A lone arginine stood among the residues of the binding site on this bacterial DUF218 domain-containing protein, accompanied by threonines, aromatic side chains and a long, largely hydrophobic helix. The starting design was a 70-residue minibinder with three helices.

Target sequence: MVSRLERLWRIPDRPPSEPDCFVIPSYALVSRTQPTAPTRAQIDLAIAWWRRFPSSVIIMSTGDNQHLGLPNSRVMVEYARANGVPDENLIEEDRSLTTYQNLLYSRRIVDQRRLQQPTLVTLDLYTRRAVATAHRMGWNDVCWLSVYSPGQPACGYKWLQTHSRGTILCYEVLAMALGKVLAWN

Starting binder sequence: NEEEYLDIVYAFVRFFLRRDLKAKGSDLTEEKIEEFVDELKEKVEKKKDSFIDPDEFLDELDEEIFKLLE

Backbone model:
């Protein structure tokens, strides 16, 4: 059940009409072989949309931000491949370490490949920050889809970010608030 | 203003951590929560207007919360 605070923090979807690209920033990994439940939920939603638009591509975004010796994107691609997505529909963006870089590097791929309707696919509590980040860099024509997931603790230091709906919300509020205080934007 | 904004942020952090305090089997105590909030305040003051990516800032903070749960 979605709490009142979670409803206030979520933003409405902006779904695509003719999606040709889905961009998935990782919401961390459990291990070198397993994405967290939030990351899997994001990928599962993108796959459901890809089945309706099978010429589309899915960009798995995030490098090695957990010090596991491989990028998140690799684990995400293997998950999608195991769920029936052909290699030609999967793209790794394996250098980003932050949400800003997720979007910056994915936008470069979108532009290079002349993709027309990129769609962010993000955990519902994360979508506000992801979209705000895209808008701050001038990426204003992106669509987005949110997905619900319970938390699941990531490997390493990402406890607050992944542990539960409550800690995820705390992390996301902090990240948005600190963007202003740290003068990041 | 910025001070009121940060007070609200710290109140949210206390609120969420206190929720876990009430969870069965929680390792959190009121003392640990205040230690965490004090550390957060110190880090924010040091890094104010530093242009650091919030994700980088929060990775360090998340590591410290992990230590509090030990």
């Amino acid at each position: 059940m979605v709490s009142r605070l979670e409803r206030l923090w979520r933003i409405p979807d902006r779904p695509p009409s003719e999606p040709d690209c889905f961009v998935i920033p990782s919401y961390a990994l459990v291990s070198r072989t397993q994405p967290t439940a939030p990351t899997r939920a994001q990928i599962d939603l993108a796959i459901a949309w890809w089945r309706r638009f099978p010429s589309s591509v899915i960009i798995m975004s995030t490098g090695d931000n957990q010090h596991l010796g491989l990028p998140n994107s690799r684990v995400m691609v293997e998950y999608a491949r195991a769920n029936g997505v052909p290699d030609e529909n999967l793209i790794e963006e394996d250098r980003s370490l932050t949400t800003y870089q997720n979007l910056l590097y994915s936008r470069r791929i979108v532009d290079q490949r002349r993709l027309q309707q990129p769609t962010l696919v993000t955990l519902d509590l994360y979508t506000r920050r992801a979209v705000a980040t895209a808008h701050r860099m001038g990426w204003n024509d992106v669509c987005w889809l949110s997905v619900y997931s319970p938390g699941q603790p990531a490997c390493g230091y990402k406890w607050l970010q992944t542990h539960s709906r409550g800690t995820i919300l705390c992390y996301e509020v902090l990240a948005m608030a600190l963007g202003k205080v740290l003068a990041w934007n | 203003n910025e001070e009121e904004y940060l007070d609200i942020v710290y109140a949210f952090v206390r609120f969420f951590l206190r929720r876990d305090l009430k969870a069965k089997g929680s390792d959190l105590t009121e003392e640990k929560i205040e230690e965490f909030v004090d550390e957060l305040k110190e880090k924010v003051e040091k890094k104010k207007d530093s242009f650091i990516d919030p994700d980088e800032f929060l990775d360090e903070l998340d590591e410290e919360i992990f230590k509090l749960l030990e």

All structures here were modelled, so every effect on binding is a prediction rather than a measurement.

At the start, the binder's first and third helices lay against the target helix running through Cys170, Leu174 and Leu178. The loop before the third helix made backbone hydrogen bonds with target Val181 and Leu182, and binder Asp55 paired with the arginine, Arg129. Each variant was compared with its parent, the best design at that point. Residues numbered above 70 belong to the target, and the rest belong to the binder unless marked otherwise.

The Ser50→Trp variant showed reduced predicted binding. Ser50, in the loop, had shared a backbone hydrogen bond with target Leu182, whereas tryptophan found no lasting contact, and neighbouring Asp49 and Phe51 lost their backbone bonds too. The bulky ring probably disturbed the loop's shape, which is how a side chain can spoil bonds it takes no part in.

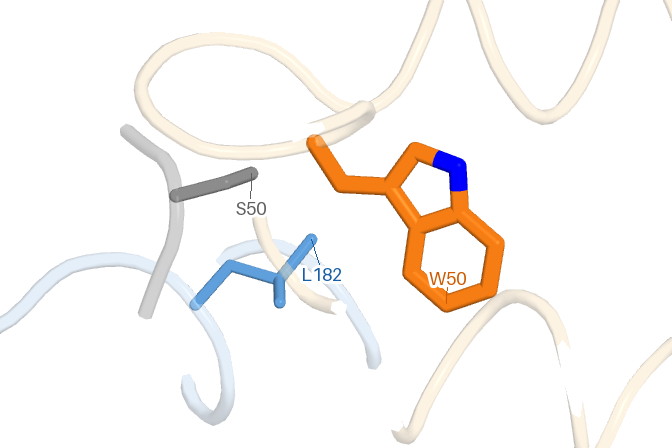
Ser50→Trp beside target Leu182, with the old side chain in gray, the new one in orange and the target in blue. The close-ups each come from a single predicted structure, whose polar contacts are dashed; the text counts only contacts that most of the models share.

With Asp55→Asn, predicted binding deteriorated relative to the parent. This third-helix aspartate had formed a salt bridge with Arg129 and hydrogen bonds with Thr99 and Tyr171, while asparagine merely grazed Thr98. The two side chains are nearly the same size, so the negative charge seems to have held this network together.

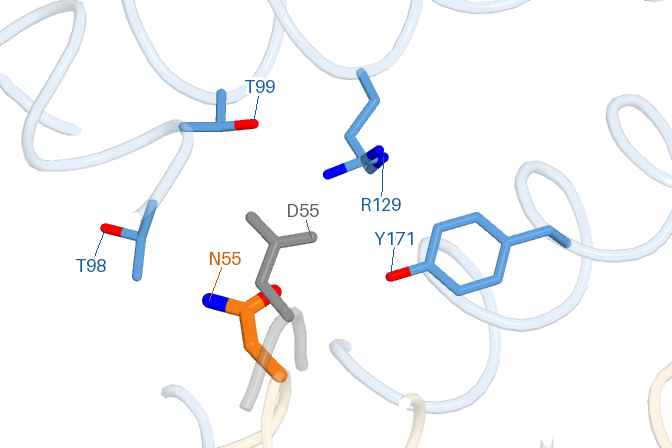
Asp55→Asn among target Thr98, Thr99, Arg129 and Tyr171.

The binder bearing Ile8→Met was predicted to engage the target more tightly than the parent did. Neither residue at this first-helix position kept a contact with the target, so any benefit was presumably indirect. Elsewhere, Tyr5 traded packing against Lys180 for a hydrogen bond to the Ala177 backbone, and Asp20 gained one to Ser164. Met8 was carried forward.

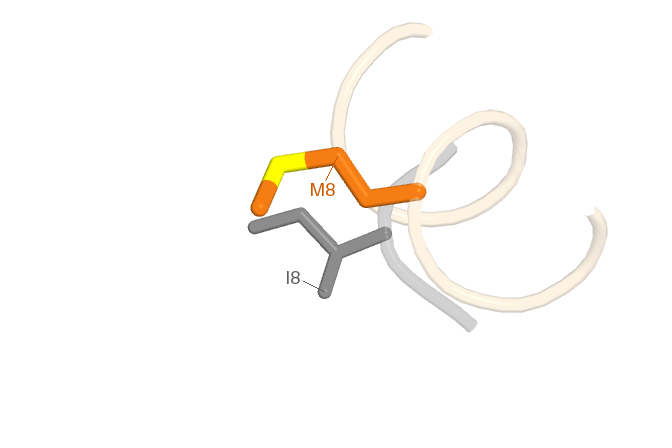
Ile8→Met, with no target residue near enough to be drawn.

The variant combining Asp27→Glu and Phe51→Asp was computed to be affinity-lowering. Both positions lay in loops. Asp27 had only brushed Trp159 and His163, while Phe51 had rested on Ala183 and bonded to the Leu182 backbone. Neither replacement held a contact, and the backbone bonds from Asp49 and Ser50 disappeared. A charge beside hydrophobic residues is a plausible cause, although the changes were not separated.

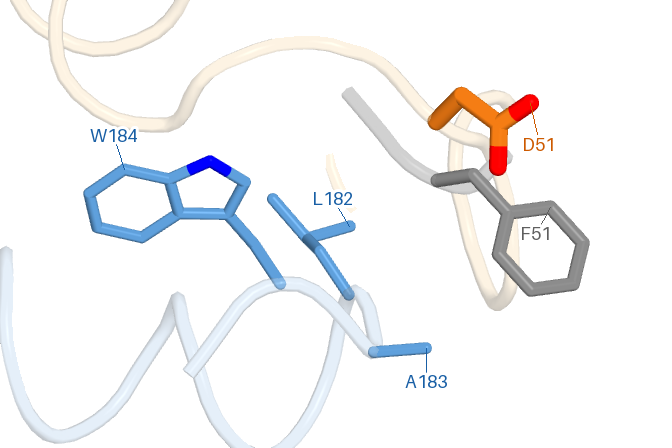
Phe51→Asp near target Leu182, Ala183 and Trp184.

The Ile52→Val and Phe57→Tyr variant showed greatly reduced predicted binding. In the parent, loop residue Ile52 had leaned on Leu182, and third-helix Phe57 on Leu178 and Leu182. Shortening one side chain and adding a hydroxyl to the other might suit those leucines poorly, but the variant could not be placed reliably on the target, leaving that idea untested.

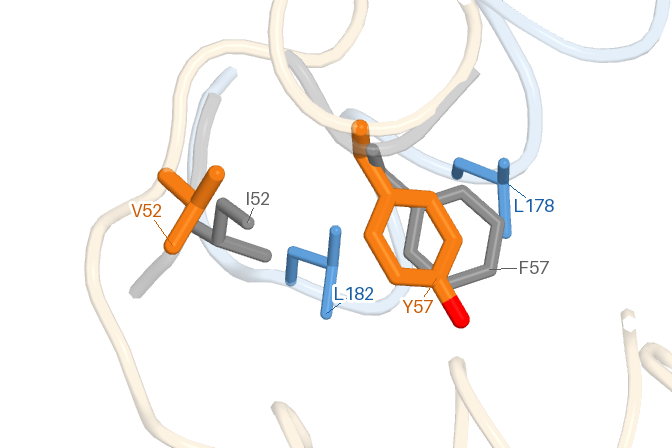
Ile52→Val and Phe57→Tyr with target Leu178 and Leu182.

For Leu17→Ile together with Asp49→Thr, modelled binding deteriorated sharply. Leu17, in the first helix, had lightly touched Leu160 and Thr167, and Asp49 had supplied the loop's backbone bond to Val181. Both replacements branch close to the backbone and could have altered its local shape, but no dependable complex emerged to show this.

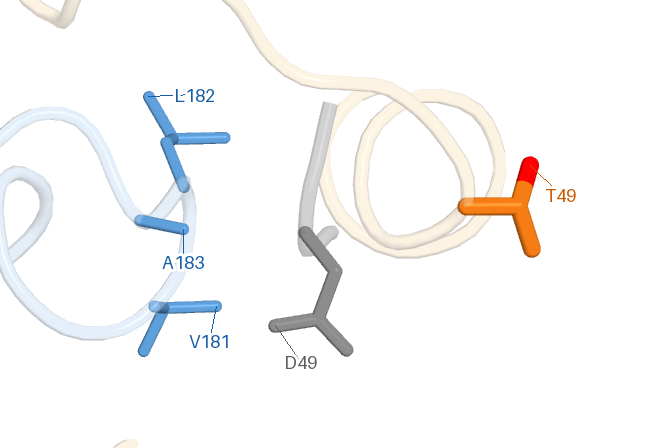
Asp49→Thr, overlaid on the parent's pose, with target Val181, Leu182 and Ala183.

The binder bearing Phe36→Tyr and Lys48→Ala was expected to hold the target far less tightly than the parent. Phe36 had reached from the second helix to Leu160, while loop residue Lys48 had skimmed Val181 and Leu182. Here too the binder's placement was uncertain, so contacts could not explain the loss.

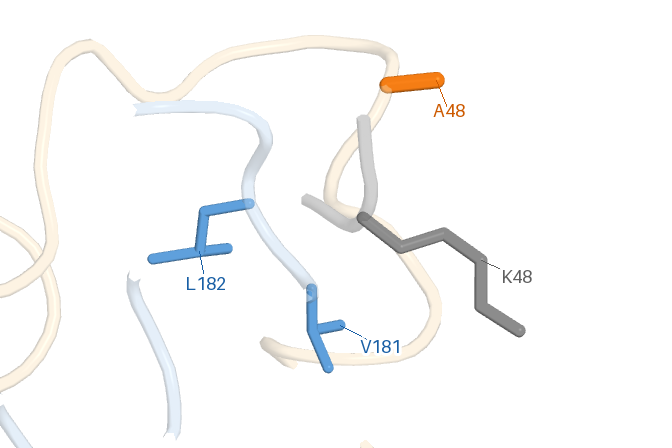
Lys48→Ala, overlaid on the parent's pose, with target Val181 and Leu182.

Asp20→His was predicted to lower affinity. Histidine gave up the first helix's hydrogen bond to Ser164 for a glancing contact with Trp159, and Phe16 came away from target Leu5 and Leu169. The small, charged aspartate may have helped seat this part of the helix.

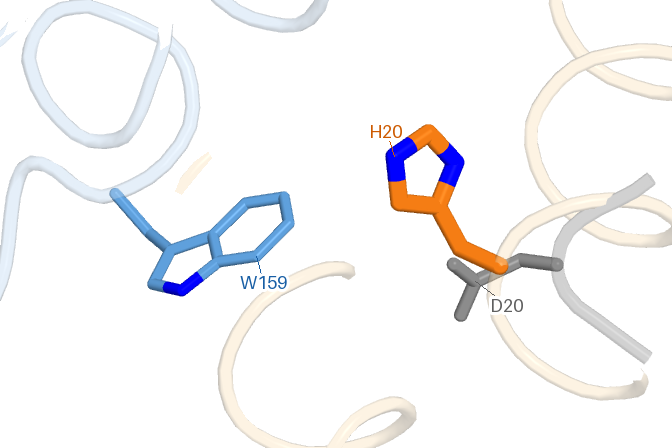
Asp20→His beside target Trp159, with the parent overlaid on the variant's pose.

The Ile52→Lys and Glu63→Met variant showed reduced binding in the models. Lysine scarcely reached Leu182, against which isoleucine had packed, while methionine in the third helix kept glutamate's contact with Tyr157. Tyr5 and Asp49 both lost their hold on Val181, and new contacts such as Glu2 against Trp184 apparently did not compensate.

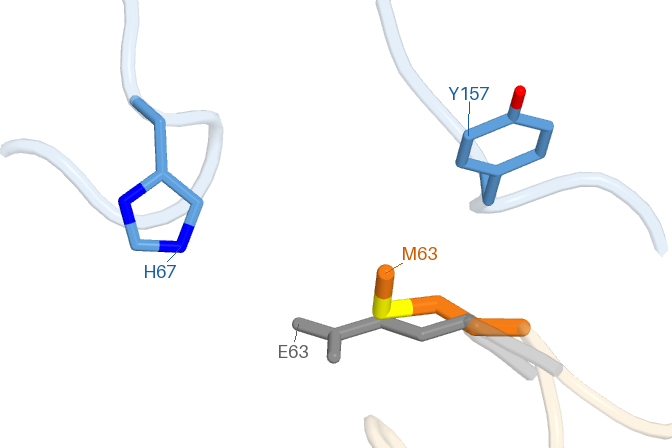
Glu63→Met with target His67 and Tyr157.

With Phe12→Ile and Leu17→Tyr, predicted binding fell below the parent's. Phe12 had spanned target Leu5 and Val173 from the first helix, whereas the smaller isoleucine met only Cys170. Tyr17 made no persistent contact, Phe16 lost packing, and the bond from Asp20 to Ser164 vanished. Either change could have unsettled the helix.

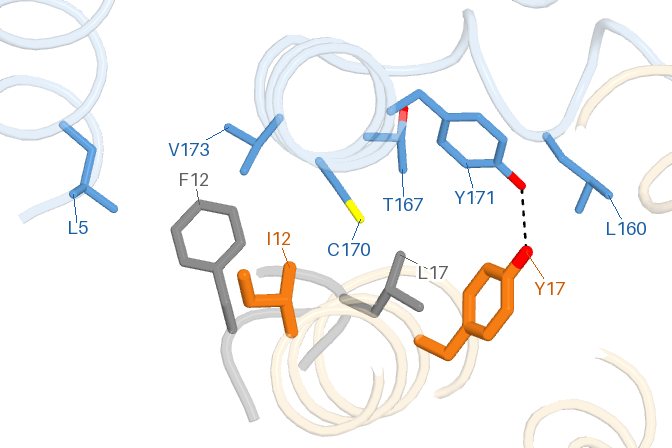
Phe12→Ile and Leu17→Tyr among target Leu5, Leu160, Thr167, Cys170, Tyr171 and Val173.

The binder bearing Phe15→Ile and Asp59→Asn was modelled as engaging the target more tightly than the parent. Phe15 had lacked a stable partner, but isoleucine reached from the first helix to target Met1. In the third helix, Asn59 replaced a salt bridge to Lys158 with hydrogen bonds to Gln161 and Tyr171. An amide can both donate and accept hydrogen bonds, which may have suited those neighbours, though neither change was tested alone. Both were carried forward, even though Ser50 lost its backbone bond.

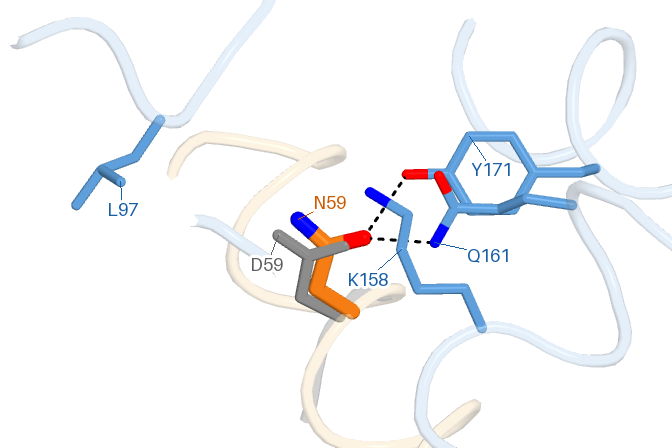
Asp59→Asn among target Leu97, Lys158, Gln161 and Tyr171.

The variant pairing Phe12→Ile with Asp20→His was computed to be affinity-lowering. Isoleucine kept Val173 and picked up Leu174, but gave up the ring's contacts with target Leu5 and Cys170. Histidine again lost the Ser164 bond and only brushed Trp159. Because Asp20→His had already been unfavourable alone, the cost of Ile12 remained unclear.

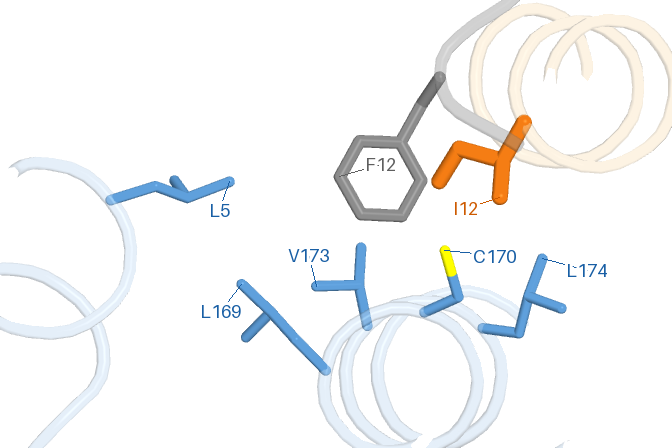
Phe12→Ile among target Leu5, Leu169, Cys170, Val173 and Leu174.

The Leu6→Arg and Glu56→Asn variant showed much weaker predicted binding. Leu6, early in the first helix, had sat against Val181, while third-helix Glu56 had hardly touched Thr98. Putting a charge into a hydrophobic contact is often costly, but without a trustworthy arrangement of the complex this remained a conjecture.

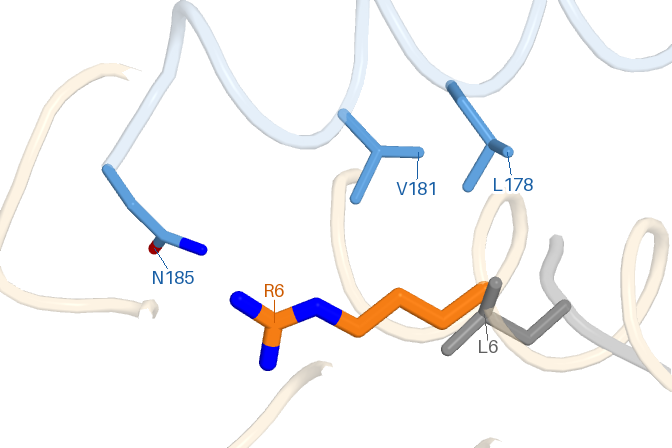
Leu6→Arg near target Leu178, Val181 and Asn185.

For Ala23→Ile with Glu63→Met, computed binding deteriorated greatly. Isoleucine gave the first helix a contact with His163 that alanine had lacked, and methionine stayed against Tyr157. However, the binder shifted on the target, and both Phe12 and Phe16 parted from target Leu5. The added contact may have come at the expense of established packing.

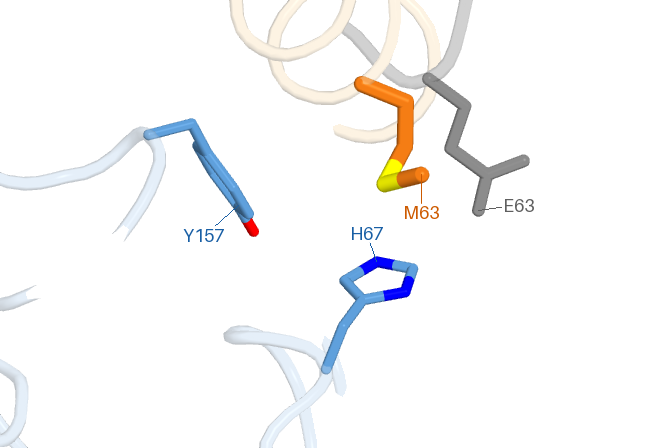
Glu63→Met with target His67 and Tyr157, with the parent overlaid on the variant's pose.

The binder bearing Arg19→Leu and Asp62→Leu was predicted to engage the target far more tightly than the parent. In the first helix, Arg19 had touched target Val2, whereas leucine settled against Gly166 and Thr167. In the third, Asp62 had hydrogen-bonded to the backbone of Trp159, Leu160 and Gln161, and leucine instead packed among Tyr157, Leu160 and Tyr171. Burying a carboxylate means stripping away its water, a cost that hydrogen bonds do not always repay, so leucine plausibly suited these aromatic and aliphatic neighbours better. The gain belonged to the pair, and both changes were carried forward.

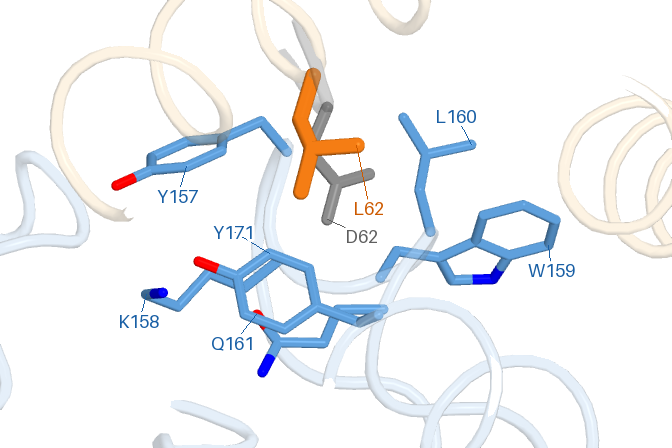
Asp62→Leu among target Tyr157, Lys158, Trp159, Leu160, Gln161 and Tyr171.

The Ala11→Glu and Glu63→Met variant was computed to be strongly affinity-lowering. Position 11, in the first helix, had no settled target contact before or after. In the new parent, Glu63 had hydrogen-bonded to target His67 as well as lying against Tyr157. Methionine exchanged both for Leu160 as the binder moved, and Val13, Ile15 and Phe16 each lost packing.

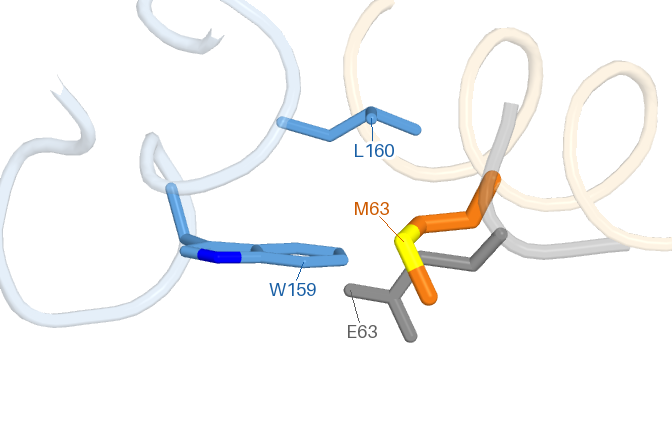
Glu63→Met near target Trp159 and Leu160, with the parent overlaid on the variant's pose.

The variant with Ile52→Lys alone showed greatly reduced predicted binding. Isoleucine had only grazed Leu182 and Trp184 in this parent. Lysine gained a backbone bond to Asn185, but the surrounding contacts changed, with Phe51 moving from Ala183 to Trp184 and Asp53 leaving Trp184. Isoleucine may therefore have mattered more for shaping the loop than for touching the target.

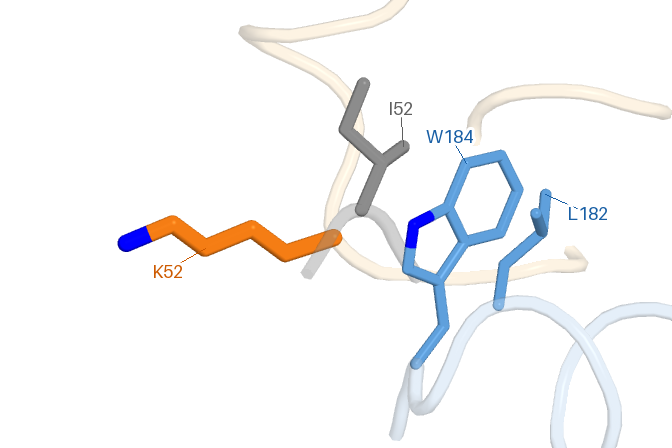
Ile52→Lys beside target Leu182 and Trp184.

With Glu63→Met alone, predicted binding deteriorated steeply. Methionine preserved the packing against Tyr157 but lost the hydrogen bond to target His67, suggesting that the carboxylate mattered here. Every variant containing Met63 had fared poorly, including those whose parents lacked that bond, so the bond may be only part of the explanation.

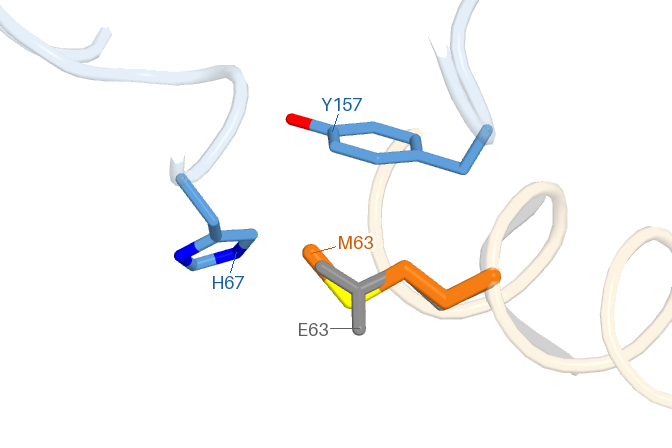
Glu63→Met beside target His67 and Tyr157.

The best design overall carried Ile8→Met, Phe15→Ile, Arg19→Leu, Asp59→Asn and Asp62→Leu. It was predicted to bind far better than the starting design, and its interface was modelled with confidence.

Final binder sequence: NEEEYLDMVYAFVRIFLRLDLKAKGSDLTEEKIEEFVDELKEKVEKKKDSFIDPDEFLNELLEEIFKLLE

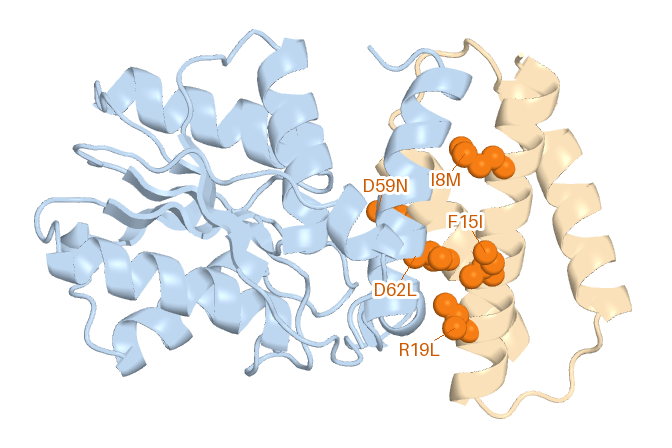
The whole final complex, with the target in pale blue, the binder in pale orange and side chains that differ from the start as orange spheres.

Taken together, the predictions favoured broad hydrophobic coverage of the target from Gly166 to Leu182. Binder Tyr5, Leu6, Val9, Phe12, Val13 and Phe16 supplied it from the first helix, and Pro54, Phe57 and Leu58 from the third. Leucines at 19 and 62, introduced together, extended that surface, with Leu62, Ile65 and Phe66 gathering around target Leu160. Met8 was favoured without a direct contact, as was the pairing of aliphatic Ile15 with neutral Asn59, which ended up against Cys170 and Tyr157 respectively.

The predictions also favoured keeping particular carboxylates: Asp55 facing Arg129, Thr99 and Tyr171, Glu63 facing target His67, and Asp20, whose final hydrogen-bond partner was His163. They preferred a loop whose residues 49 to 51 could bond to the backbone of Val181 and Leu182, followed by isoleucine at 52. They argued against tryptophan at 50, lysine at 52 and the loss of those acids. Less certainly, because the changes came in pairs, they also argued against charges at 6 or 51 and against giving up the aromatic ring at 12.